# Reading a minibinder interface, side chain by side chain

An asparagine stands out on the target, offering hydrogen bonds from both side chain and backbone right beside an oily patch of leucine and methionine. The target is an ABC-three component systems C-terminal domain-containing protein from Enterobacteriaceae, possibly a single domain of it, and the binder is an 88-residue minibinder.

Target sequence: MVGVTQRSGNYSRNVQVVVDSNSVDIIKSPSIFMDLVGILVDSNVIDPRTNNDYEPYDIENKIDFNDVIKHRERIEGFYLYSSMIDKAYETLNESMPTAKETALKSINSRYLDCQGDLLLKHREAYKSCKDAQERNNLKIQLVREFADWIIDSVIEHIIKKCLNSLMAMNYTSEEIECHASFIVYHAFVECKILEKPI

Starting binder: GARAIVREAARQAGLELTPTIFERLVEAYRILRETGDLTDEAVMAQQAIVARDVQSELTRRRIGRALGFLRIALKARQRREARGEPPD

Co-folded model of the target and the binder:
């Protein structure tokens, strides 16, 4: 728990951490992603054949279209377990009726921020575009060039949201990081990050 | 009942229940249910109370995980009550 809940070393109890950390840390707030991680950590058995609606070809096509290199094998290995993420969202929706929608919208919003940042860093090319189609083509080009960076940024965003919850102190960094990756790979499969193939 | 919900939350959290921890979790569940305060702060306050003499950091974290599951159950109960449905 050192890196997640103990960054300053003296935040060992929930009462002291809440009171003492306001001036240094972002205000602590509850996180749908931290709740989701908690449910996923408790998943005892993963049955990759529970639901066979996944089509491996569609996933590979999306990986190739977005030129995903760093995360390719991890996404390929993950798709067999995506039903675990779906079940965790169902559990969470029992307590918060739009939790899945909100989580996926938050993930998509972070992706759109990454997109916007790429366009801003390439503002000369963007301003040279003659119409919306050229702007869209530039966007796709940049997304393909930086796909793995986008995935990393979205994972980091989920981790940061988890760490900003007081409940994060009850989980290891490895538990949070691993499951944040699974949450993002699921969102990739759900077409909430990166570009959908033609 | 409350006791069954606490046993399930402990199972989900991987927490071995002693009679002392069990009774403390039941009381924490009752307090959270009665106050309706399901913020992270309220849950962490109950974790400190339940785990007040627990030395194992692993056990302290599992108590917190169990309280997290209890909060999820309480939020679902609040939602059903808001719709006029009977509690489970």
């Amino acid at each position: 728990m050192v890196g997640v809940t103990q960054r300053s070393g003296n935040y060992s109890r929930n009462v002291q951490v809440v009171v003492d950390s306001n001036s240094v840390d972002i205000i602590k707030s509850p996180s749908i992603f931290m709740d989701l991680v908690g449910i996923l950590v408790d998943s005892n058995v993963i049955d990759p054949r529970t639901n066979n609606d996944y089509e491996p070809y569609d996933i590979e096509n999306k990986i190739d279209f977005n030129d995903v290199i760093k995360h390719r094998e991890r996404i390929e290995g993950f798709y067999l377990y995506s039903s675990m993420i779906d079940k965790a969202y169902e559990t969470l929706n029992e307590s918060m009726p739009t939790a899945k929608e909100t989580a996926l919208k938050s993930i998509n919003s972070r992706y759109l921020d990454c997109q916007g940042d790429l366009l801003l860093k390439h503002r000369e090319a963007y301003k040279s575009c003659k119409d919306a189609q050229e702007r869209n083509n530039l966007k796709i080009q940049l997304v393909r060039e930086f796909a793995d960076w986008i995935i990393d940024s979205v994972i980091e965003h989920i981790i940061k949201k988890c760490l900003n919850s007081l409940m994060a102190m009850n989980y290891t960094s490895e538990e949070i990081e691993c499951h944040a990756s699974f949450i993002v790979y699921h969102a990739f499969v759900e077409c909430k990050i990166l570009e959908k193939p033609i | 009942g409350a006791r069954a919900i606490v046993r399930e939350a402990a199972r989900q959290a991987g927490l071995e229940l002693t009679p002392t921890i069990f009774e403390r979790l039941v009381e924490a569940y009752r307090i959270l249910r009665e106050t309706g305060d399901l913020t992270d702060e309220a849950v962490m306050a109950q974790q400190a109370i339940v785990a007040r003499d627990v030395q194992s950091e692993l056990t302290r974290r599992r108590i917190g995980r169990a309280l997290g599951f209890l909060r999820i159950a309480l939020k679902a109960r609040q939602r059903r009550e808001a719709r006029g449905e009977p509690p489970d």

All structures and binding outcomes here come from computation, not from measurement. Each mutant is made from, and compared with, the baseline, meaning the best design so far.

## The contact face of helices 3 and 4

What does V43T do in binder helix 3? The mutant ranks about the same, and the baseline stays. Threonine resembles valine in size and branching, and either one rests against the target's Met167.

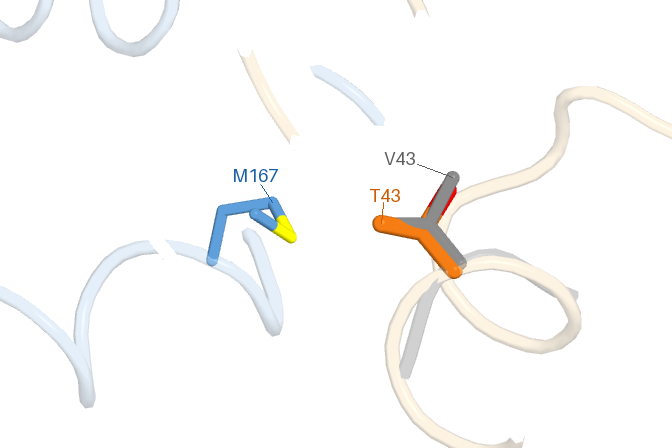
V43T beside target Met167, with the old side chain in gray, the new in orange and the target in blue. Each close-up shows one of several predicted models, with close polar atoms joined by dashes; the text counts only contacts that most of the models share.

How does D40L+F69H, spanning both helices, fare? It ranks better and becomes the baseline. Leu40 gives up a hydrogen bond to target Ser165 but stays against Pro30 and Leu166. Where Phe69 lies on target Ile39 and Asp42, His69 leaves Ile39 and hydrogen-bonds to Asp42, which also gains a salt bridge from binder Arg65. A polar ring plausibly suits this acid, though neither substitution is tested alone.

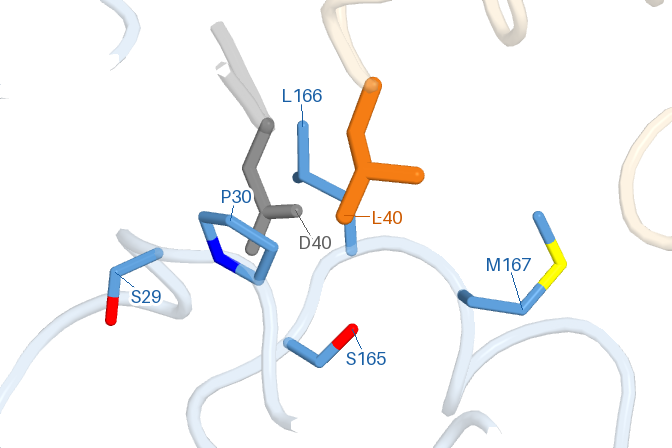
D40L with target Ser29, Pro30, Ser165, Leu166 and Met167.

What follows from G68Y+R79K in helix 4? This mutant ranks far worse and cannot be placed reliably on the target. In the baseline, Gly68 grazes target Met167 and Arg79 leans on target Pro97. A tyrosine ring may not fit where glycine sits, but the pair leaves the cause open.

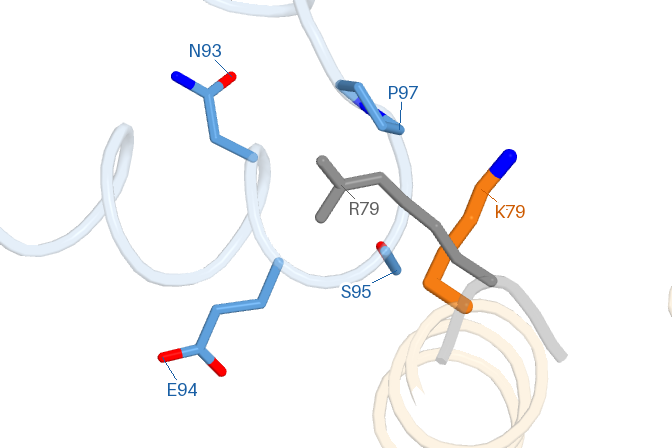
R79K with target Asn93, Glu94, Ser95 and Pro97.

Where does L40M+R60Y land? It ranks worse. Met40 keeps target Leu166 but trades Pro30 for Met167, while position 60 in helix 4 goes from skimming target Asn170 to lying against Tyr11. The binder shifts, and its Glu41 leaves Leu166, suggesting that the new contacts come with a less favorable seating.

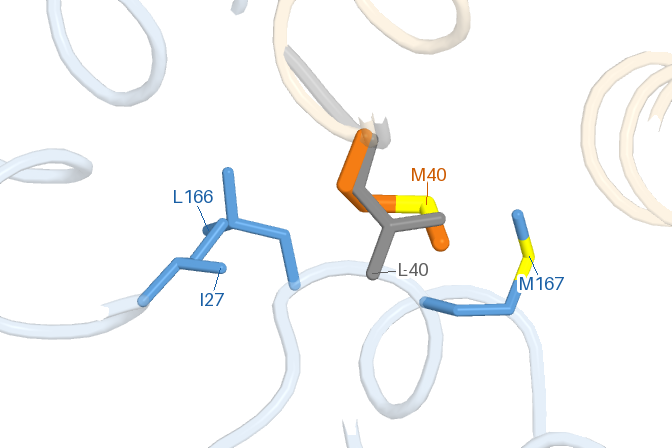
L40M near target Ile27, Leu166 and Met167, with the old binder overlaid on the new pose.

## Along helix 4

What happens with R65G? The mutant ranks far worse, with no dependable bound arrangement. Binder Arg65 forms salt bridges with target Asp42 and Glu175, hydrogen-bonds to the Asn170 backbone and lies against Tyr171. Glycine can supply none of this and may also loosen the helix. Since the substitution stands alone, it points to Arg65 as an anchor.

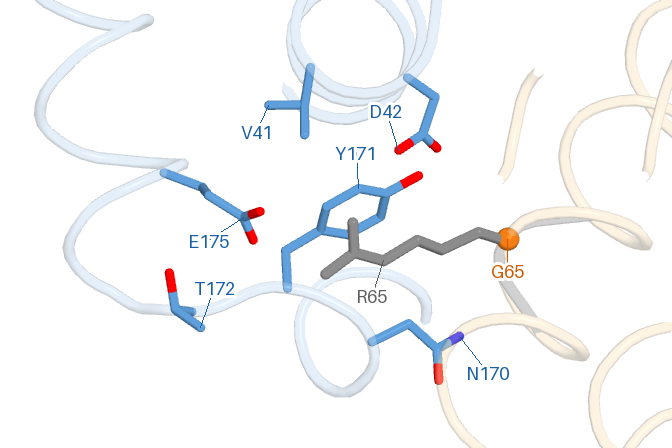
R65G overlaid on the earlier pose, near target Asp42, Asn170, Tyr171 and Glu175.

And R79V, farther along the helix? It ranks better and is carried forward. Both side chains meet target Pro97, so the contacts do not explain the gain. Perhaps a compact nonpolar group suits the proline ring better than a long, flexible, charged one.

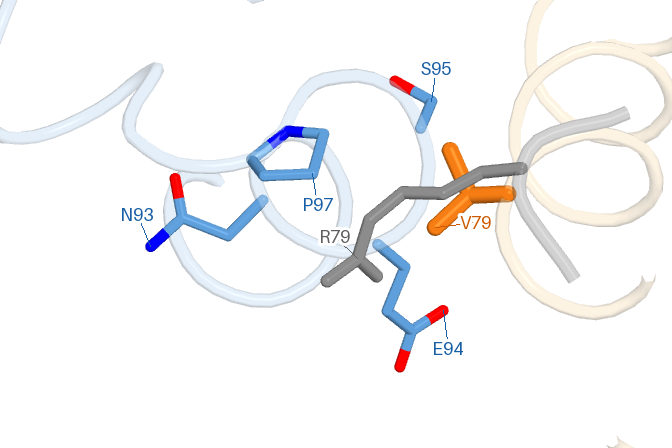
R79V beside target Asn93, Glu94, Ser95 and Pro97.

## Polar side chains across the face

How does Q47V+K75V compare? It ranks far worse. In helix 3, Val47 loses glutamine's hydrogen bond to target Asn170 and finds no lasting partner, while Val75 keeps lysine's contact with target Ser95. Binder Leu40 takes over from Met44 at target Met167, and Ile72 reaches target Asp35. The missing hydrogen bond is a likely cost, although it is not isolated.

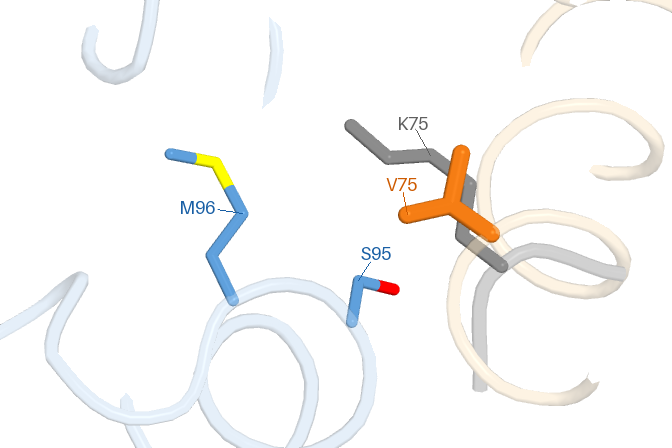
K75V with target Ser95 and Met96.

What comes of Q12R+L40D+Q47R+R71K? The combination ranks better, and the baseline adopts all of it. Asp40 regains its hydrogen bond to target Ser165 and touches Leu166 and Met167, despite the like charge of target Asp35 nearby. Arg47 preserves the hydrogen bond to Asn170, Lys71 preserves the salt bridge to Asp35, and Arg12 in helix 1 only brushes Asp42, as glutamine does. Binder Val43 returns to Met167, and Met44 exchanges Leu166 for Asn170. No single substitution can claim the gain.

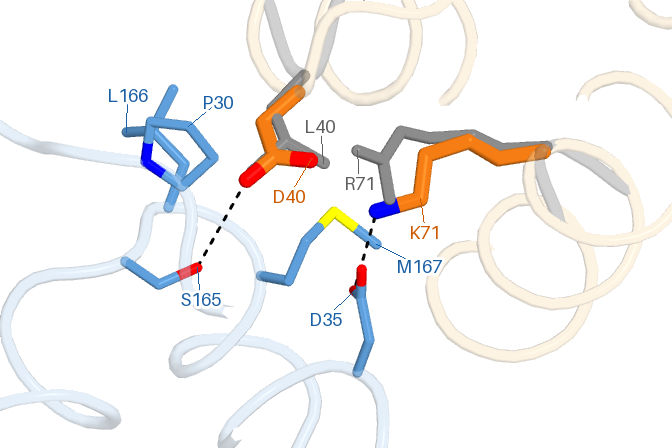
L40D and R71K with target Pro30, Asp35, Ser165, Leu166 and Met167.

Does E41Q in helix 3 alter the ranking? It comes out about level and is not kept. Glutamate and glutamine both lie against target Leu166, so the charge seems to matter little.

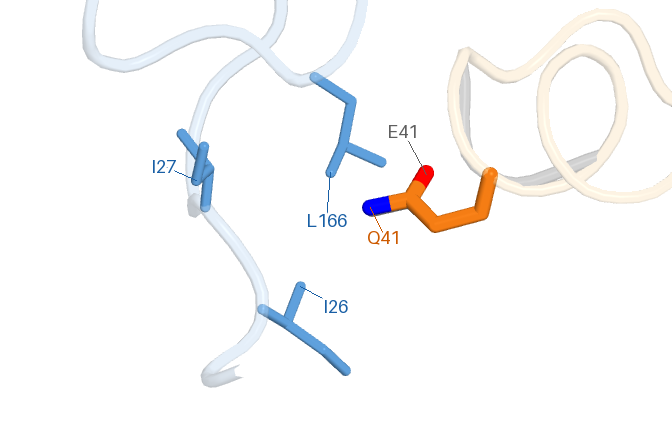
E41Q near target Ile26, Ile27 and Leu166.

## Packing against the target's helices

What is the effect of I72K+A76I in helix 4? The mutant ranks worse. Ile72 sits on target Ile39, whereas Lys72 only skims Asp35, Ile39 and Ser95. Ile76 retains alanine's contacts with target Glu94 and Ser95. Binder Asp40 is no longer close to Asp35, but lost hydrophobic packing, or the added bulk at 76, may outweigh that relief.

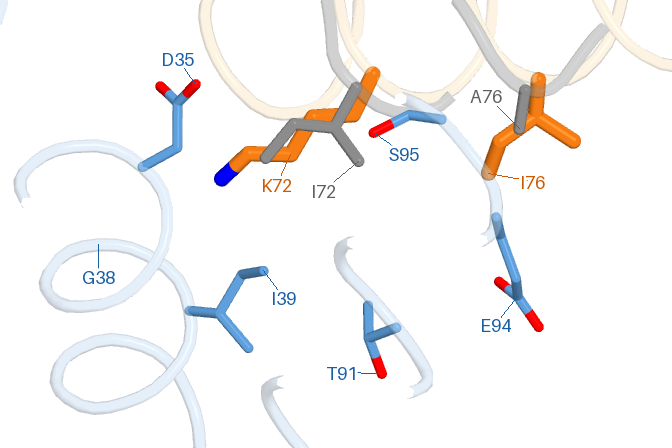
I72K and A76I with target Asp35, Gly38, Ile39, Thr91, Glu94 and Ser95.

Where does M44L+H69F+K75L+V79R stand? It ranks far worse. Phe69 still touches target Asp42 but cannot hydrogen-bond to it, and binder Arg65 loses its bridge to that acid, reversing what accompanies F69H. Leu44 swaps target Asn170 for Leu166, Leu75 and Arg79 stay on target Ser95 and Pro97 respectively, and binder Asp40 moves clear of Asp35. Earlier mutants make positions 69 and 79 reasonable suspects, without clearing the others.

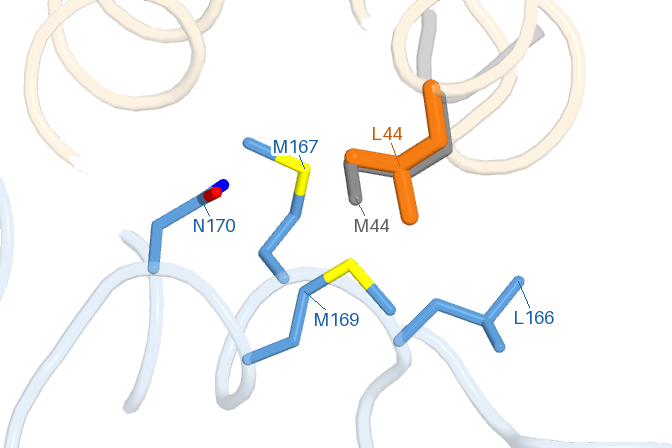
M44L among target Leu166, Met167, Met169 and Asn170.

How about R12T+K71L+I72S+K75G? This set ranks worse. Leu71 forfeits the salt bridge to target Asp35, Ser72 comes off Ile39, and Gly75 scarcely reaches Glu94 and Ser95. Position 12 remains marginal at Asp42. Binder Asp40 picks up target Pro30 and Val79 picks up Ser95, apparently too little to offset the stripped face of helix 4.

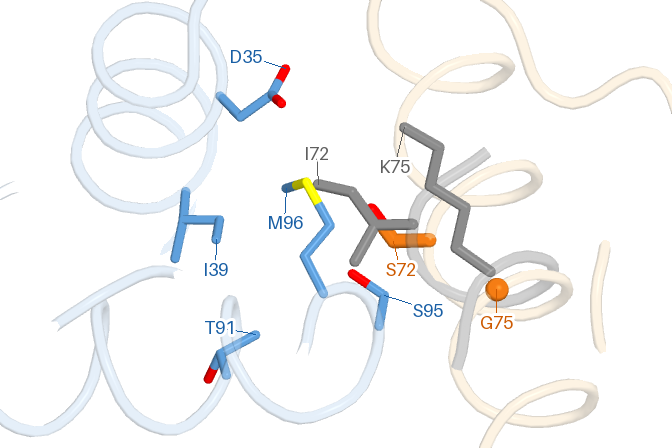
I72S and K75G with target Asp35, Ile39, Thr91, Ser95 and Met96.

## Around target Leu166 and Asn170

What results from R12W+D40F+E41L+R61E? The mutant ranks far worse, and its placement is too uncertain to read contacts from. In the baseline, Arg12 brushes target Asp42, Asp40 hydrogen-bonds to Ser165, Glu41 meets Leu166 and Arg61 meets Asn170. Bulky rings could crowd the interface, or Glu61 could be repelled by the acidic site, but these causes cannot be separated.

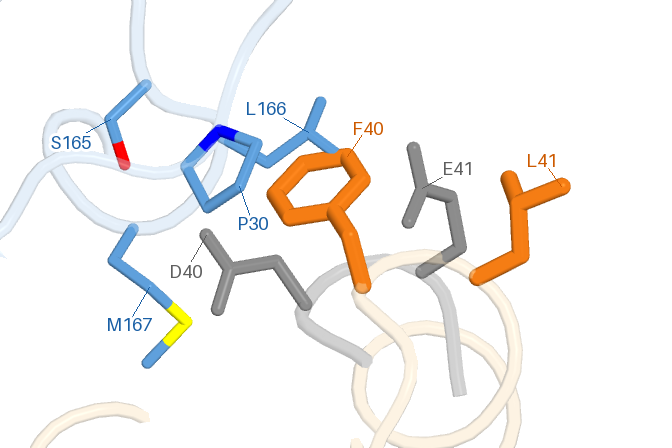
D40F and E41L overlaid on the earlier pose, near target Pro30, Ser165, Leu166 and Met167.

What does R61N do by itself? The ranking hardly moves, and Arg61 stays. Asparagine still rests on target Asn170, so this helix 4 contact appears to need neither arginine's length nor its charge.

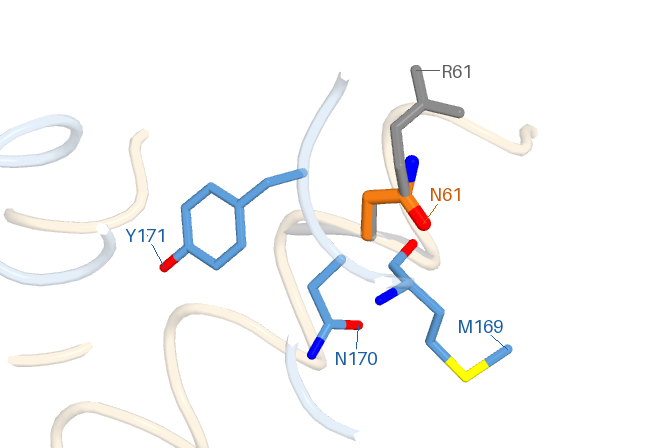
R61N beside target Met169, Asn170 and Tyr171.

How does R12K+R65K perform? It ranks about even, leaving the baseline unchanged. Lys65 keeps the salt bridge to target Glu175 and lies against Asn170 and Tyr171, though it lacks arginine's Asp42 bridge and backbone hydrogen bond. Lys12 remains at the fringe of Asp42. Set beside R65G, this suggests that a long, positive side chain provides most of what position 65 needs.

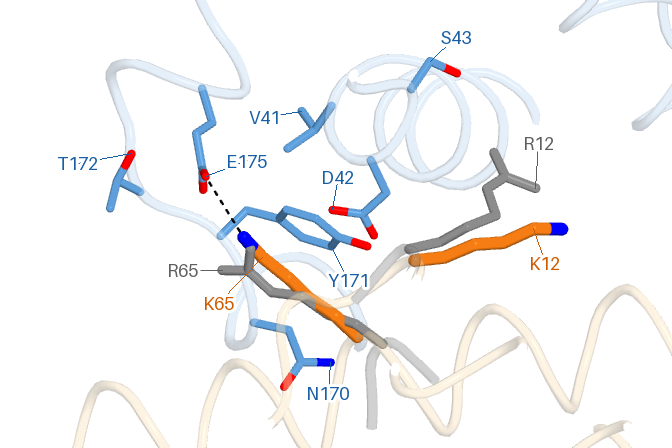
R65K and R12K with target Asp42, Asn170, Tyr171 and Glu175.

What about M44G in helix 3? It ranks worse. Met44 nestles against target Met167, Met169 and Asn170, while glycine holds no stable contact. Binder Arg47 now reaches Met169, but that seems not to make up for the lost packing or for glycine's poor fit to a helix.

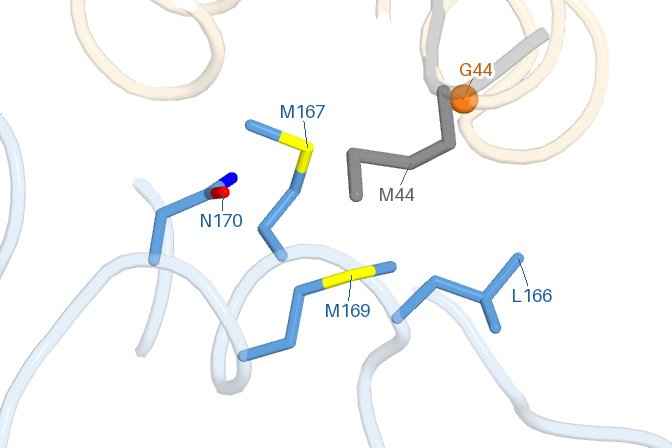
M44G among target Leu166, Met167, Met169 and Asn170.

## The whole interface

The best design overall is the baseline set by Q12R+L40D+Q47R+R71K. It differs from the start by Q12R+Q47R+F69H+R71K+R79V, ranks far better than the start, and has a confidently predicted interface.

Final binder: GARAIVREAARRAGLELTPTIFERLVEAYRILRETGDLTDEAVMAQRAIVARDVQSELTRRRIGRALGHLKIALKARQVREARGEPPD

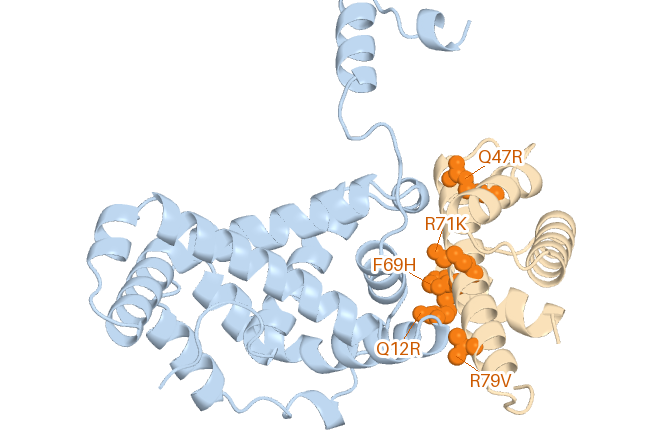
The final complex, with the target in pale blue, the binder in pale orange and side chains that differ from the start as orange spheres.

The predictions favor a helix 4 that answers the target's acids. That means arginine or lysine at 65 for Glu175, which a lone substitution supports, and, judging from combined mutants, histidine at 69 for Asp42 and a positive residue at 71 for Asp35. They also favor nonpolar packing: binder Met44 on the target's methionines, Val79 on Pro97 and probably Ile72 on Ile39. At 47, a hydrogen-bonding partner for target Asn170, whether glutamine or arginine, appears preferable.

Binder positions 41, 43 and 61 tolerate the modest single substitutions tried, and both aspartate and leucine at 40 appear in improved mutants. The predictions argue against glycine at 44 or 65 and, less certainly, against a bulky ring at 68, a polar residue at 72, or nonpolar replacements for the polar contacts at 47, 69 and 71.